The target is a DsrH/TusB family sulfur metabolism protein from Thalassolituus.

Target sequence: MTIHMLFSANQQTLSEASAMLKDKDTLLLVGNGCYLAEQVKHSNSLALSQDMAARGQTNTTIKLISDSEWVELVASSDQVISWLD

Starting binder: QRFELKKADGLSFDENKKILIKDFKKLEKAAKKSKSKLLGLGFILDNDGNFYAIIFTKDGDVYALSAPKSSFSSEELADFLRFALAAARYILQ

Folding the sequences together gives this model.
Amino acid sequence: MTIHMLFSANQQTLSEASAMLKDKDTLLLVGNGCYLAEQVKHSNSLALSQDMAARGQTNTTIKLISDSEWVELVASSDQVISWLD
Amino acid sequence: QRFELKKADGLSFDENKKILIKDFKKLEKAAKKSKSKLLGLGFILDNDGNFYAIIFTKDGDVYALSAPKSSFSSEELADFLRFALAAARYILQ
């Protein structure tokens, strides 16, 4: 299982990451990626609660995880890919 | 905590780091078709208990970010993850 961490508010970057995601992979919204929460289509999608709150993203359906849960997710994954632009 | 970012050319890799490099090269082929900045970020725990974040760029460069020895609290590891991502963004400037 691979985690894709999206740090970008760029919709093209989300589209490229989504095209690379496999069904069992996780998409995690971090930082400015949280601005795209309502545009995410991948079923295994998460966002950091602290980063969502800092950006006023409070009316979304995406599942939120804490920083501690983020650590556990990374530790249990085979690989992490970060999308910065 | 103090984190050190180094280019990995002079670092000794154990078998887990070799596996990460191999898997990242598979993703590099896909990334050649992408216009986004794509980084691989992997984690390795060595035999001495040192924790590493391994940053792969699409240009084939490898960087290592080391964390202090000993067990990490979840807060310390989260800080390490956030620092690794900030360092990766800086590398791509």

Nothing here is measured; every structure and outcome is a computed prediction.

The first trial is L38→K + A78→F, and this variant should bind less tightly than the starting design, its parent. In the parent, binder L38 lies against target I81 and W83, and binder A78 against target D67. The variant has no reliable pose, so either the lost hydrophobic packing or the added bulk could be responsible.

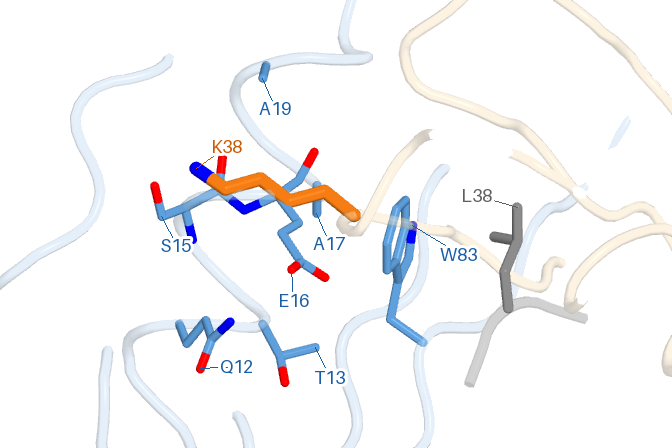
L38→K overlaid on the parent's pose near target E16 and W83, with the old side chain gray, the new one orange and target residues blue. Throughout, dashed lines are the polar contacts of just the one model drawn; some don't hold up in repeat predictions, and the text doesn't count them.

After R82→N + L92→D, the binder is predicted to hold on more loosely. R82, on binder helix 3, forms salt bridges with target D51 and D67 and rests on W70, while binder L92 only grazes target L84. No convincing complex emerges. I suspect the short, neutral asparagine, though the edits are not separated.

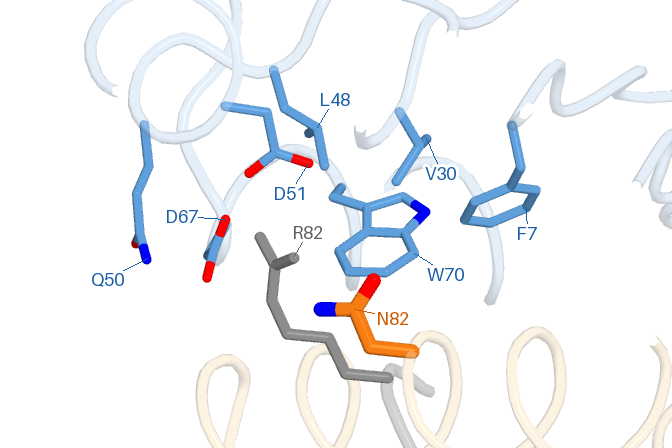
R82→N overlaid on the parent's pose, with target D51, D67 and W70.

L38→K + L39→F likely leaves complex formation about unchanged. In this binder loop, K38 trades the leucine's packing for a backbone hydrogen bond to target D85, and F39 still touches target S82 but loses the backbone pairing with it. Binder L45 and F51 gain contacts with target A75 and V74, perhaps compensating. The parent stays.

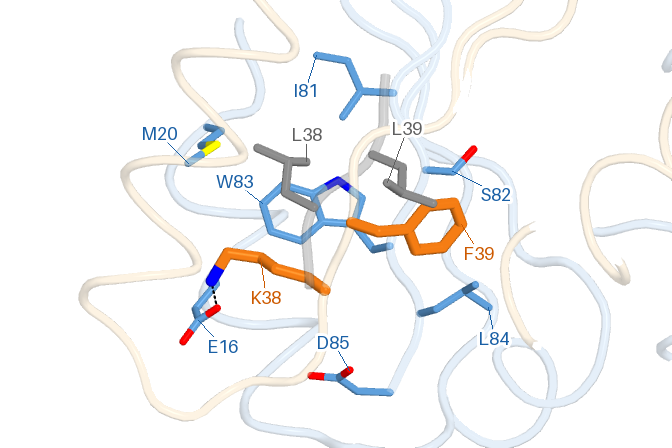
L38→K + L39→F beside target I81, S82, W83, L84 and D85.

In predicted binding, S34→H is a step backward. The binder's loop serine donates a hydrogen bond to target E16, and with histidine there the binder cannot be placed with confidence. A small hydroxyl may reach that carboxylate in a way the larger ring cannot.

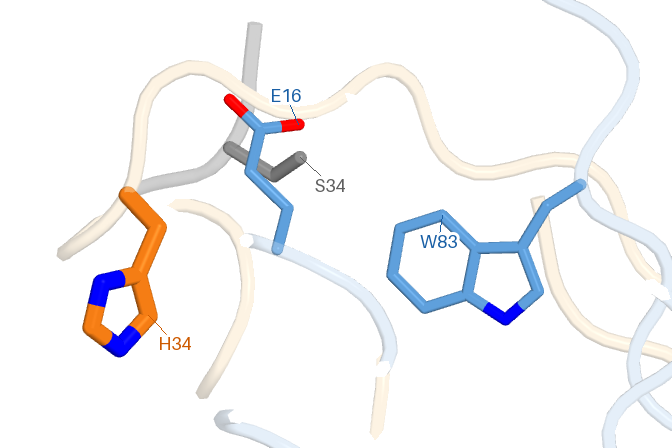
S34→H overlaid on the parent's pose, with target E16 and W83.

The A88→T variant's affinity is estimated to be close to the parent's. On helix 3, threonine packs against target L84, which alanine only brushed. Contacts elsewhere come and go: binder L41 gains a hydrogen bond to target S82 as binder L39 loses one, and binder L85 leaves target M5. The exchange looks even, and the edit is not kept.

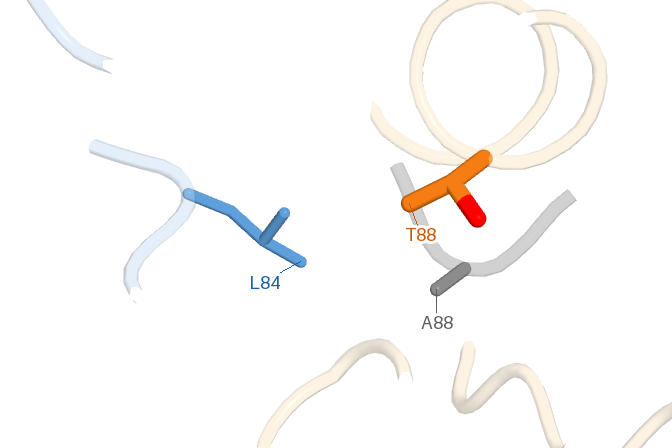
A88→T next to target L84.

S34→K + A78→N, placed in the parent, shifts predicted binding unfavorably. Lysine could in principle pair with target E16, but no dependable pose supports that. The pair removes the serine's hydroxyl and puts a larger polar group by target D67, and either might hurt.

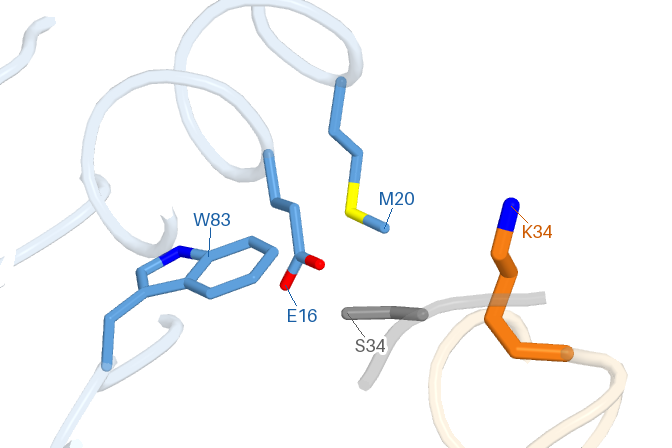
S34→K overlaid on the parent's pose, with target E16, M20 and W83.

The L41→Y variant should bind less tightly than the parent. L41, on binder strand 1, pairs its backbone with target V80 and packs against it. The variant's placement is uncertain; plausibly the long aromatic side chain fits poorly where the two strands meet.

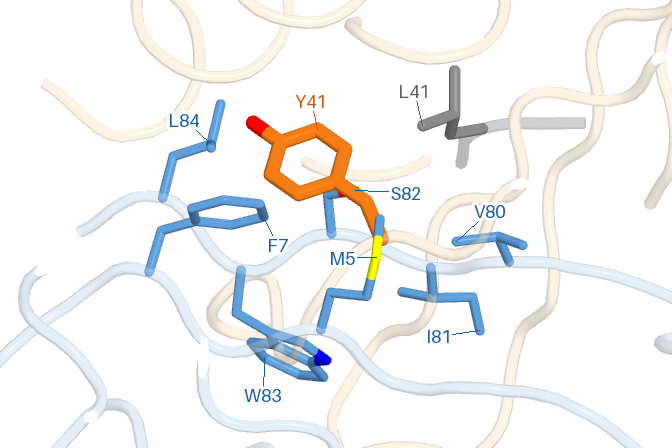
L41→Y overlaid on the parent's pose, with target M5, F7, V80 and S82.

After R82→K, the binder is expected to grip the target more loosely. The charge survives, yet a well-defined complex does not. This suggests that the site needs arginine's broad, flat guanidinium, which can span target D51 and D67 while the side chain lies on W70.

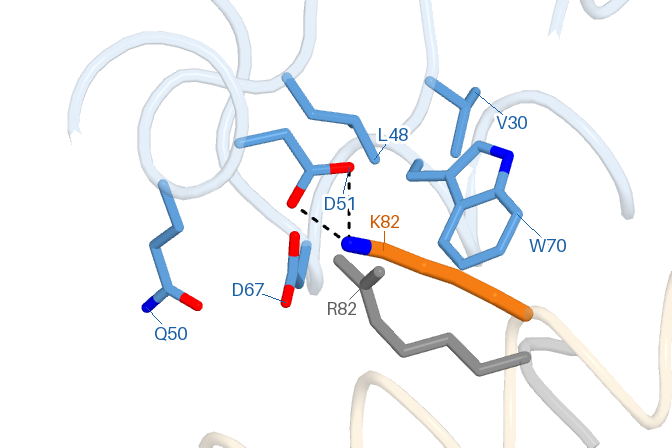
R82→K among target D51, D67 and W70.

F24→Y + L85→A likely favors complex formation, and the variant becomes the parent. Binder position 24 loses a marginal contact with target Q79. Binder L85 touched target M5, F7 and W70, whereas alanine reaches only F7. Meanwhile binder A30 meets target M20, and binder L41 takes over the backbone pairing with target S82 from binder L39 and packs against target L84. The smaller residue may let the binder settle differently, but neither edit is tested alone.

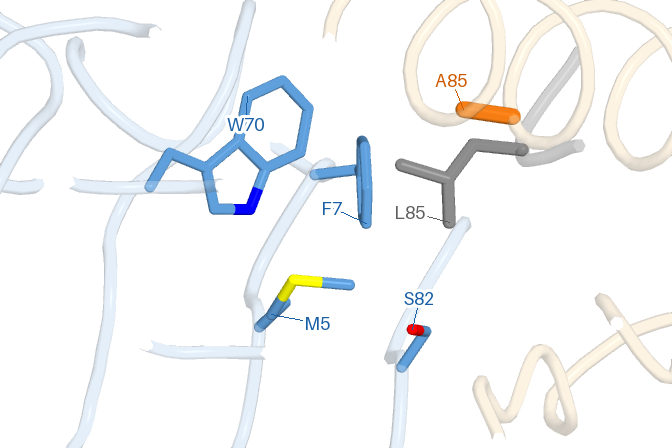
L85→A facing target M5, F7, W70 and S82.

In modelled binding, A64→Y is an improvement, and it is carried forward. Neither residue at this position on binder strand 3 makes a lasting target contact. A salt bridge appears between binder K69 and target E72, but the contacts do not explain how the tyrosine would bring that about.

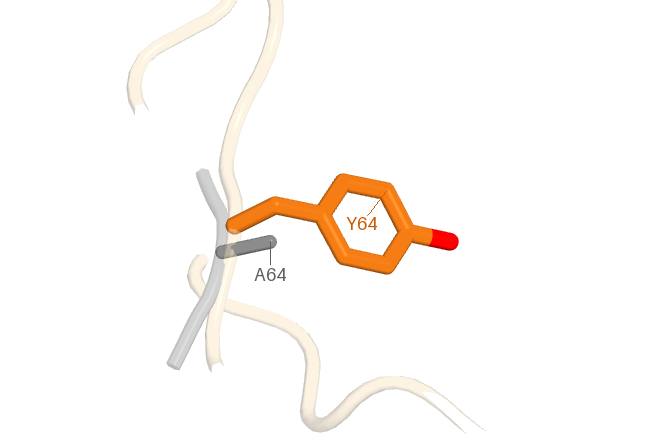
A64→Y, with no target residue close enough to draw.

The I44→M + A78→Y variant's affinity is estimated to be far lower than the parent's. Binder I44 has no stable target contact, while A78 sits against target D67 and W70. No credible pose remains. Crowding at 78 would fit the earlier phenylalanine and asparagine results, although each came with a second edit.

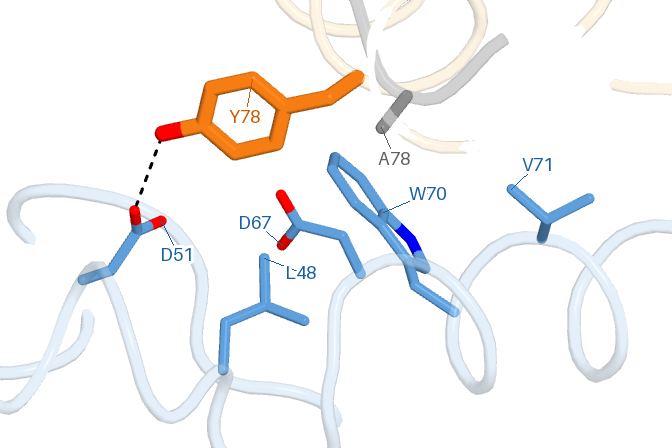
A78→Y near target D67, W70 and V71.

Putting G42→P + L45→R into the parent shifts computed binding sharply for the worse. Both lie on binder strand 1. Proline, like glycine, only skims target V80, and arginine gives up the leucine's contact with target A75. The preceding loop gains some contacts, but binder L41 loses its pairing with target S82 and its packing on L84. Proline may distort the strand, and a charge probably suits the A75 surface poorly.

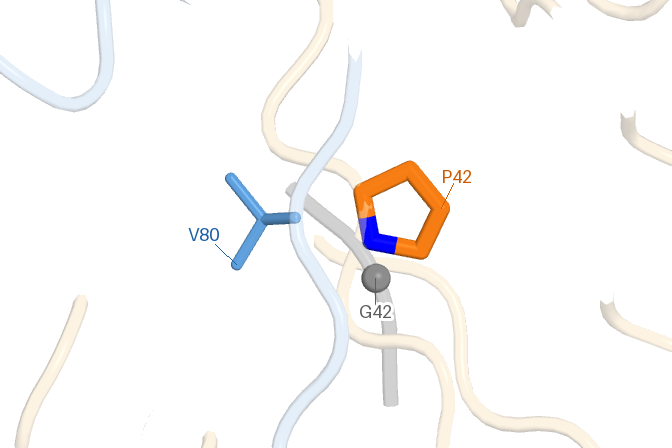
G42→P beside target V80.

The R82→E variant should bind much less tightly than the parent. A carboxylate replaces the group that bridged target D51 and D67, and the binder finds no trustworthy pose. Repulsion on top of the lost salt bridges is the natural reading.

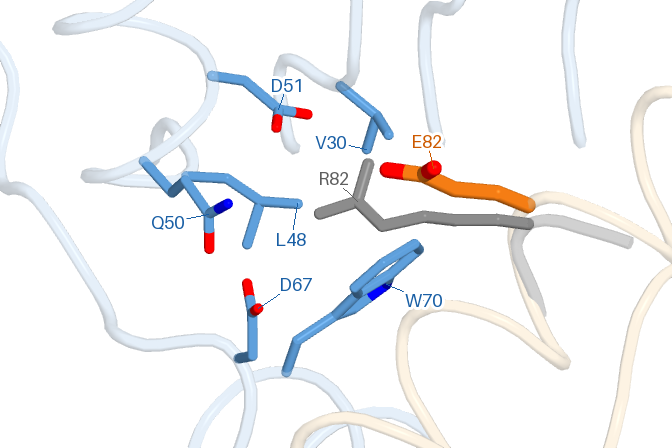
R82→E among target D51, D67 and W70.

After K37→S + G42→T, the binder is predicted to hold on more tightly, and this becomes the parent. Binder K37 has by now no persistent target contact, and serine just brushes target D85. Binder T42 hydrogen-bonds to the backbone of target V80, which glycine hardly reached. That bond could secure the strand, though the serine may contribute too.

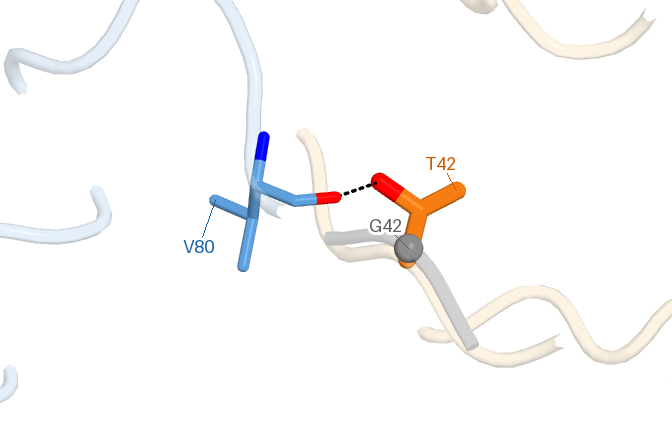
G42→T beside target V80.

L38→K + L39→Y likely has little effect on complex formation. In this parent, binder L38 pairs its backbone with target L84 and touches D85, and binder L39 lies on target W83. Afterwards both new residues pack against target M20, the lysine also covers W83, and binder K35 loses its hydrogen bond to target E16. The loop seems to have comparable alternative arrangements, and the parent stays.

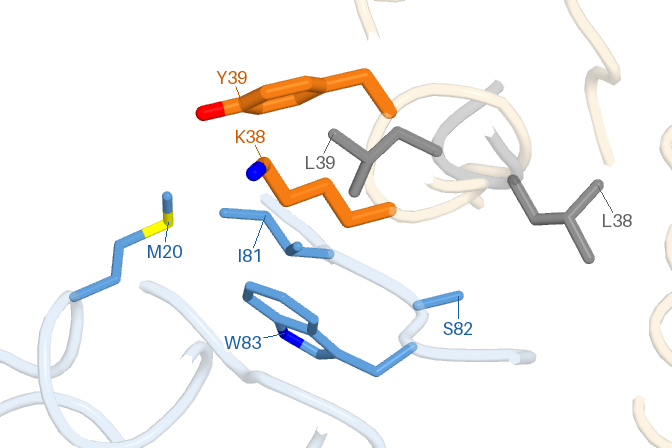
L38→K + L39→Y near target M20 and W83, with the parent overlaid on the new pose.

In predicted binding, L45→M + R89→N is a large step backward. Methionine preserves the contact with target A75. On helix 3, asparagine still touches target L84 but lacks the arginine's hydrogen bond to its backbone, and the salt bridge from binder K69 to target E72 disappears. Those polar losses may be the cause, but I cannot assign the drop to one edit.

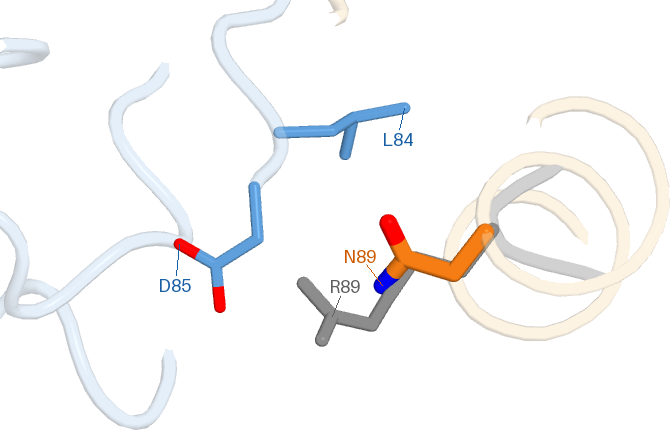
R89→N next to target L84 and D85.

The L27→I + L41→Y variant's affinity is estimated to be lower than the parent's. On binder helix 2, isoleucine maintains the packing on target I81. Tyrosine still touches target S82 but loses the hydrogen bonds to it and the contact with L84. New bonds from binder S37 to target D85 apparently do not make up for this, in keeping with the result for L41→Y alone.

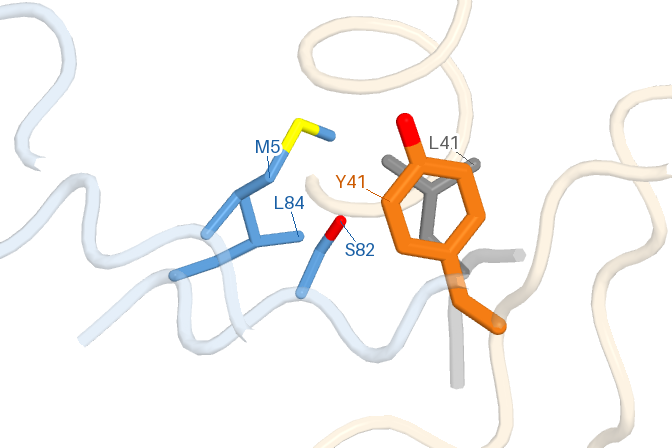
L41→Y with target M5, S82 and L84.

S36→V + F43→Y, placed in the parent, leaves predicted binding about where it was. Binder position 36 remains at the fringe of target T13, E16 and D85, and either ring at 43 covers target M5, V74 and V80, so the essential packing seems intact. Hydrogen bonds elsewhere reshuffle, and the edits are not kept.

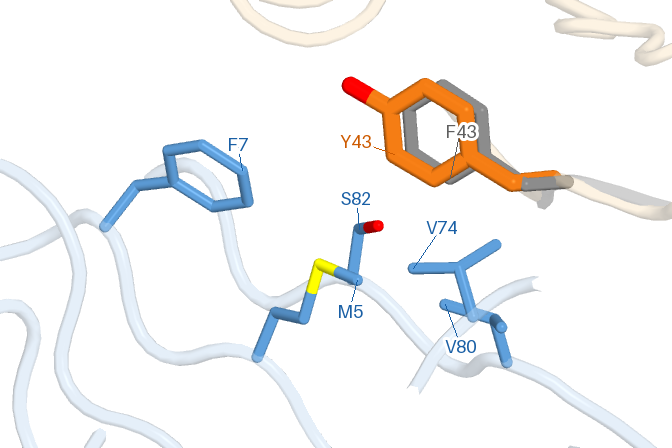
F43→Y against target M5, V74 and V80.

The A30→M variant should bind about as well as the parent. From binder helix 2, methionine packs against target M20, which alanine scarcely reaches in this parent. The added contact brings no clear benefit, and alanine stays.

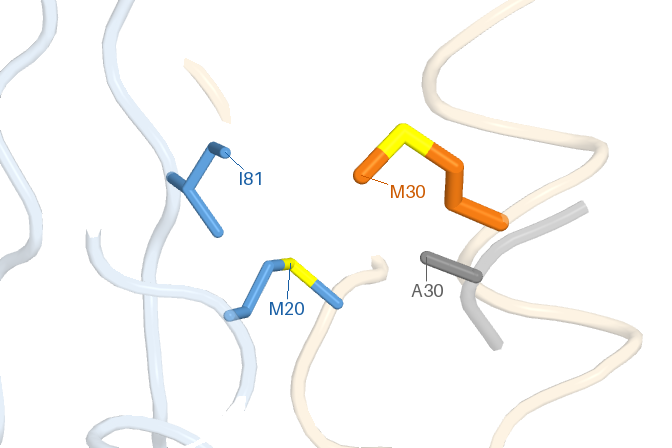
A30→M near target M20 and I81.

The best design overall carries F24→Y + K37→S + G42→T + A64→Y + L85→A. It is predicted to bind far better than the starting design, with a confidently modelled interface.

Final binder: QRFELKKADGLSFDENKKILIKDYKKLEKAAKKSKSSLLGLTFILDNDGNFYAIIFTKDGDVYYLSAPKSSFSSEELADFLRFAAAAARYILQ

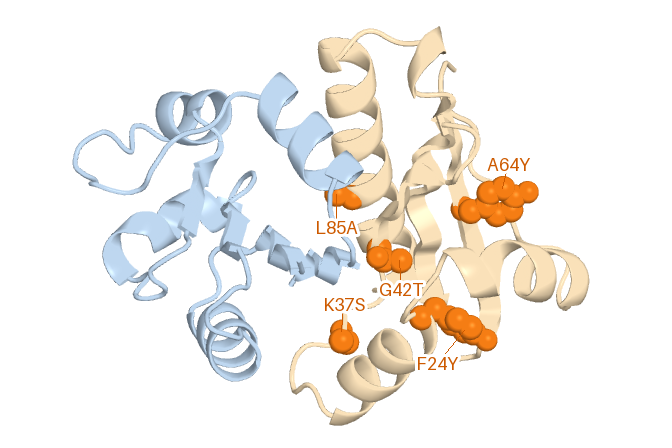
The whole final complex, with the target pale blue, the binder pale orange and the side chains that differ from the start as orange spheres.

The predictions favor a binder that lays a strand along target V80 to L84 and a helix across target D67, W70 and V71. On the binder strand, they favor leucine at 41, whose backbone pairs with target S82, and an aromatic ring at 43 over target M5, V74 and V80. Binder L27, L45, F51, L77 and L81 supply the surrounding hydrophobic packing. The clearest polar preferences are arginine at binder 82, for target D51 and D67, and serine at binder 34, for target E16. On the evidence of paired edits only, the binder also does best with threonine at 42, alanine at 78 and 85, and arginine at 89. Tyrosine at 64 helps, apparently indirectly.

Binder positions 38 and 39 can tolerate change, and extra packing at 30 or 88 gains little. The predictions argue against replacing R82, even with lysine, and against tyrosine at 41 or larger residues at 34. More tentatively, they disfavor bulk at 78 and proline or charge in the pairing strand.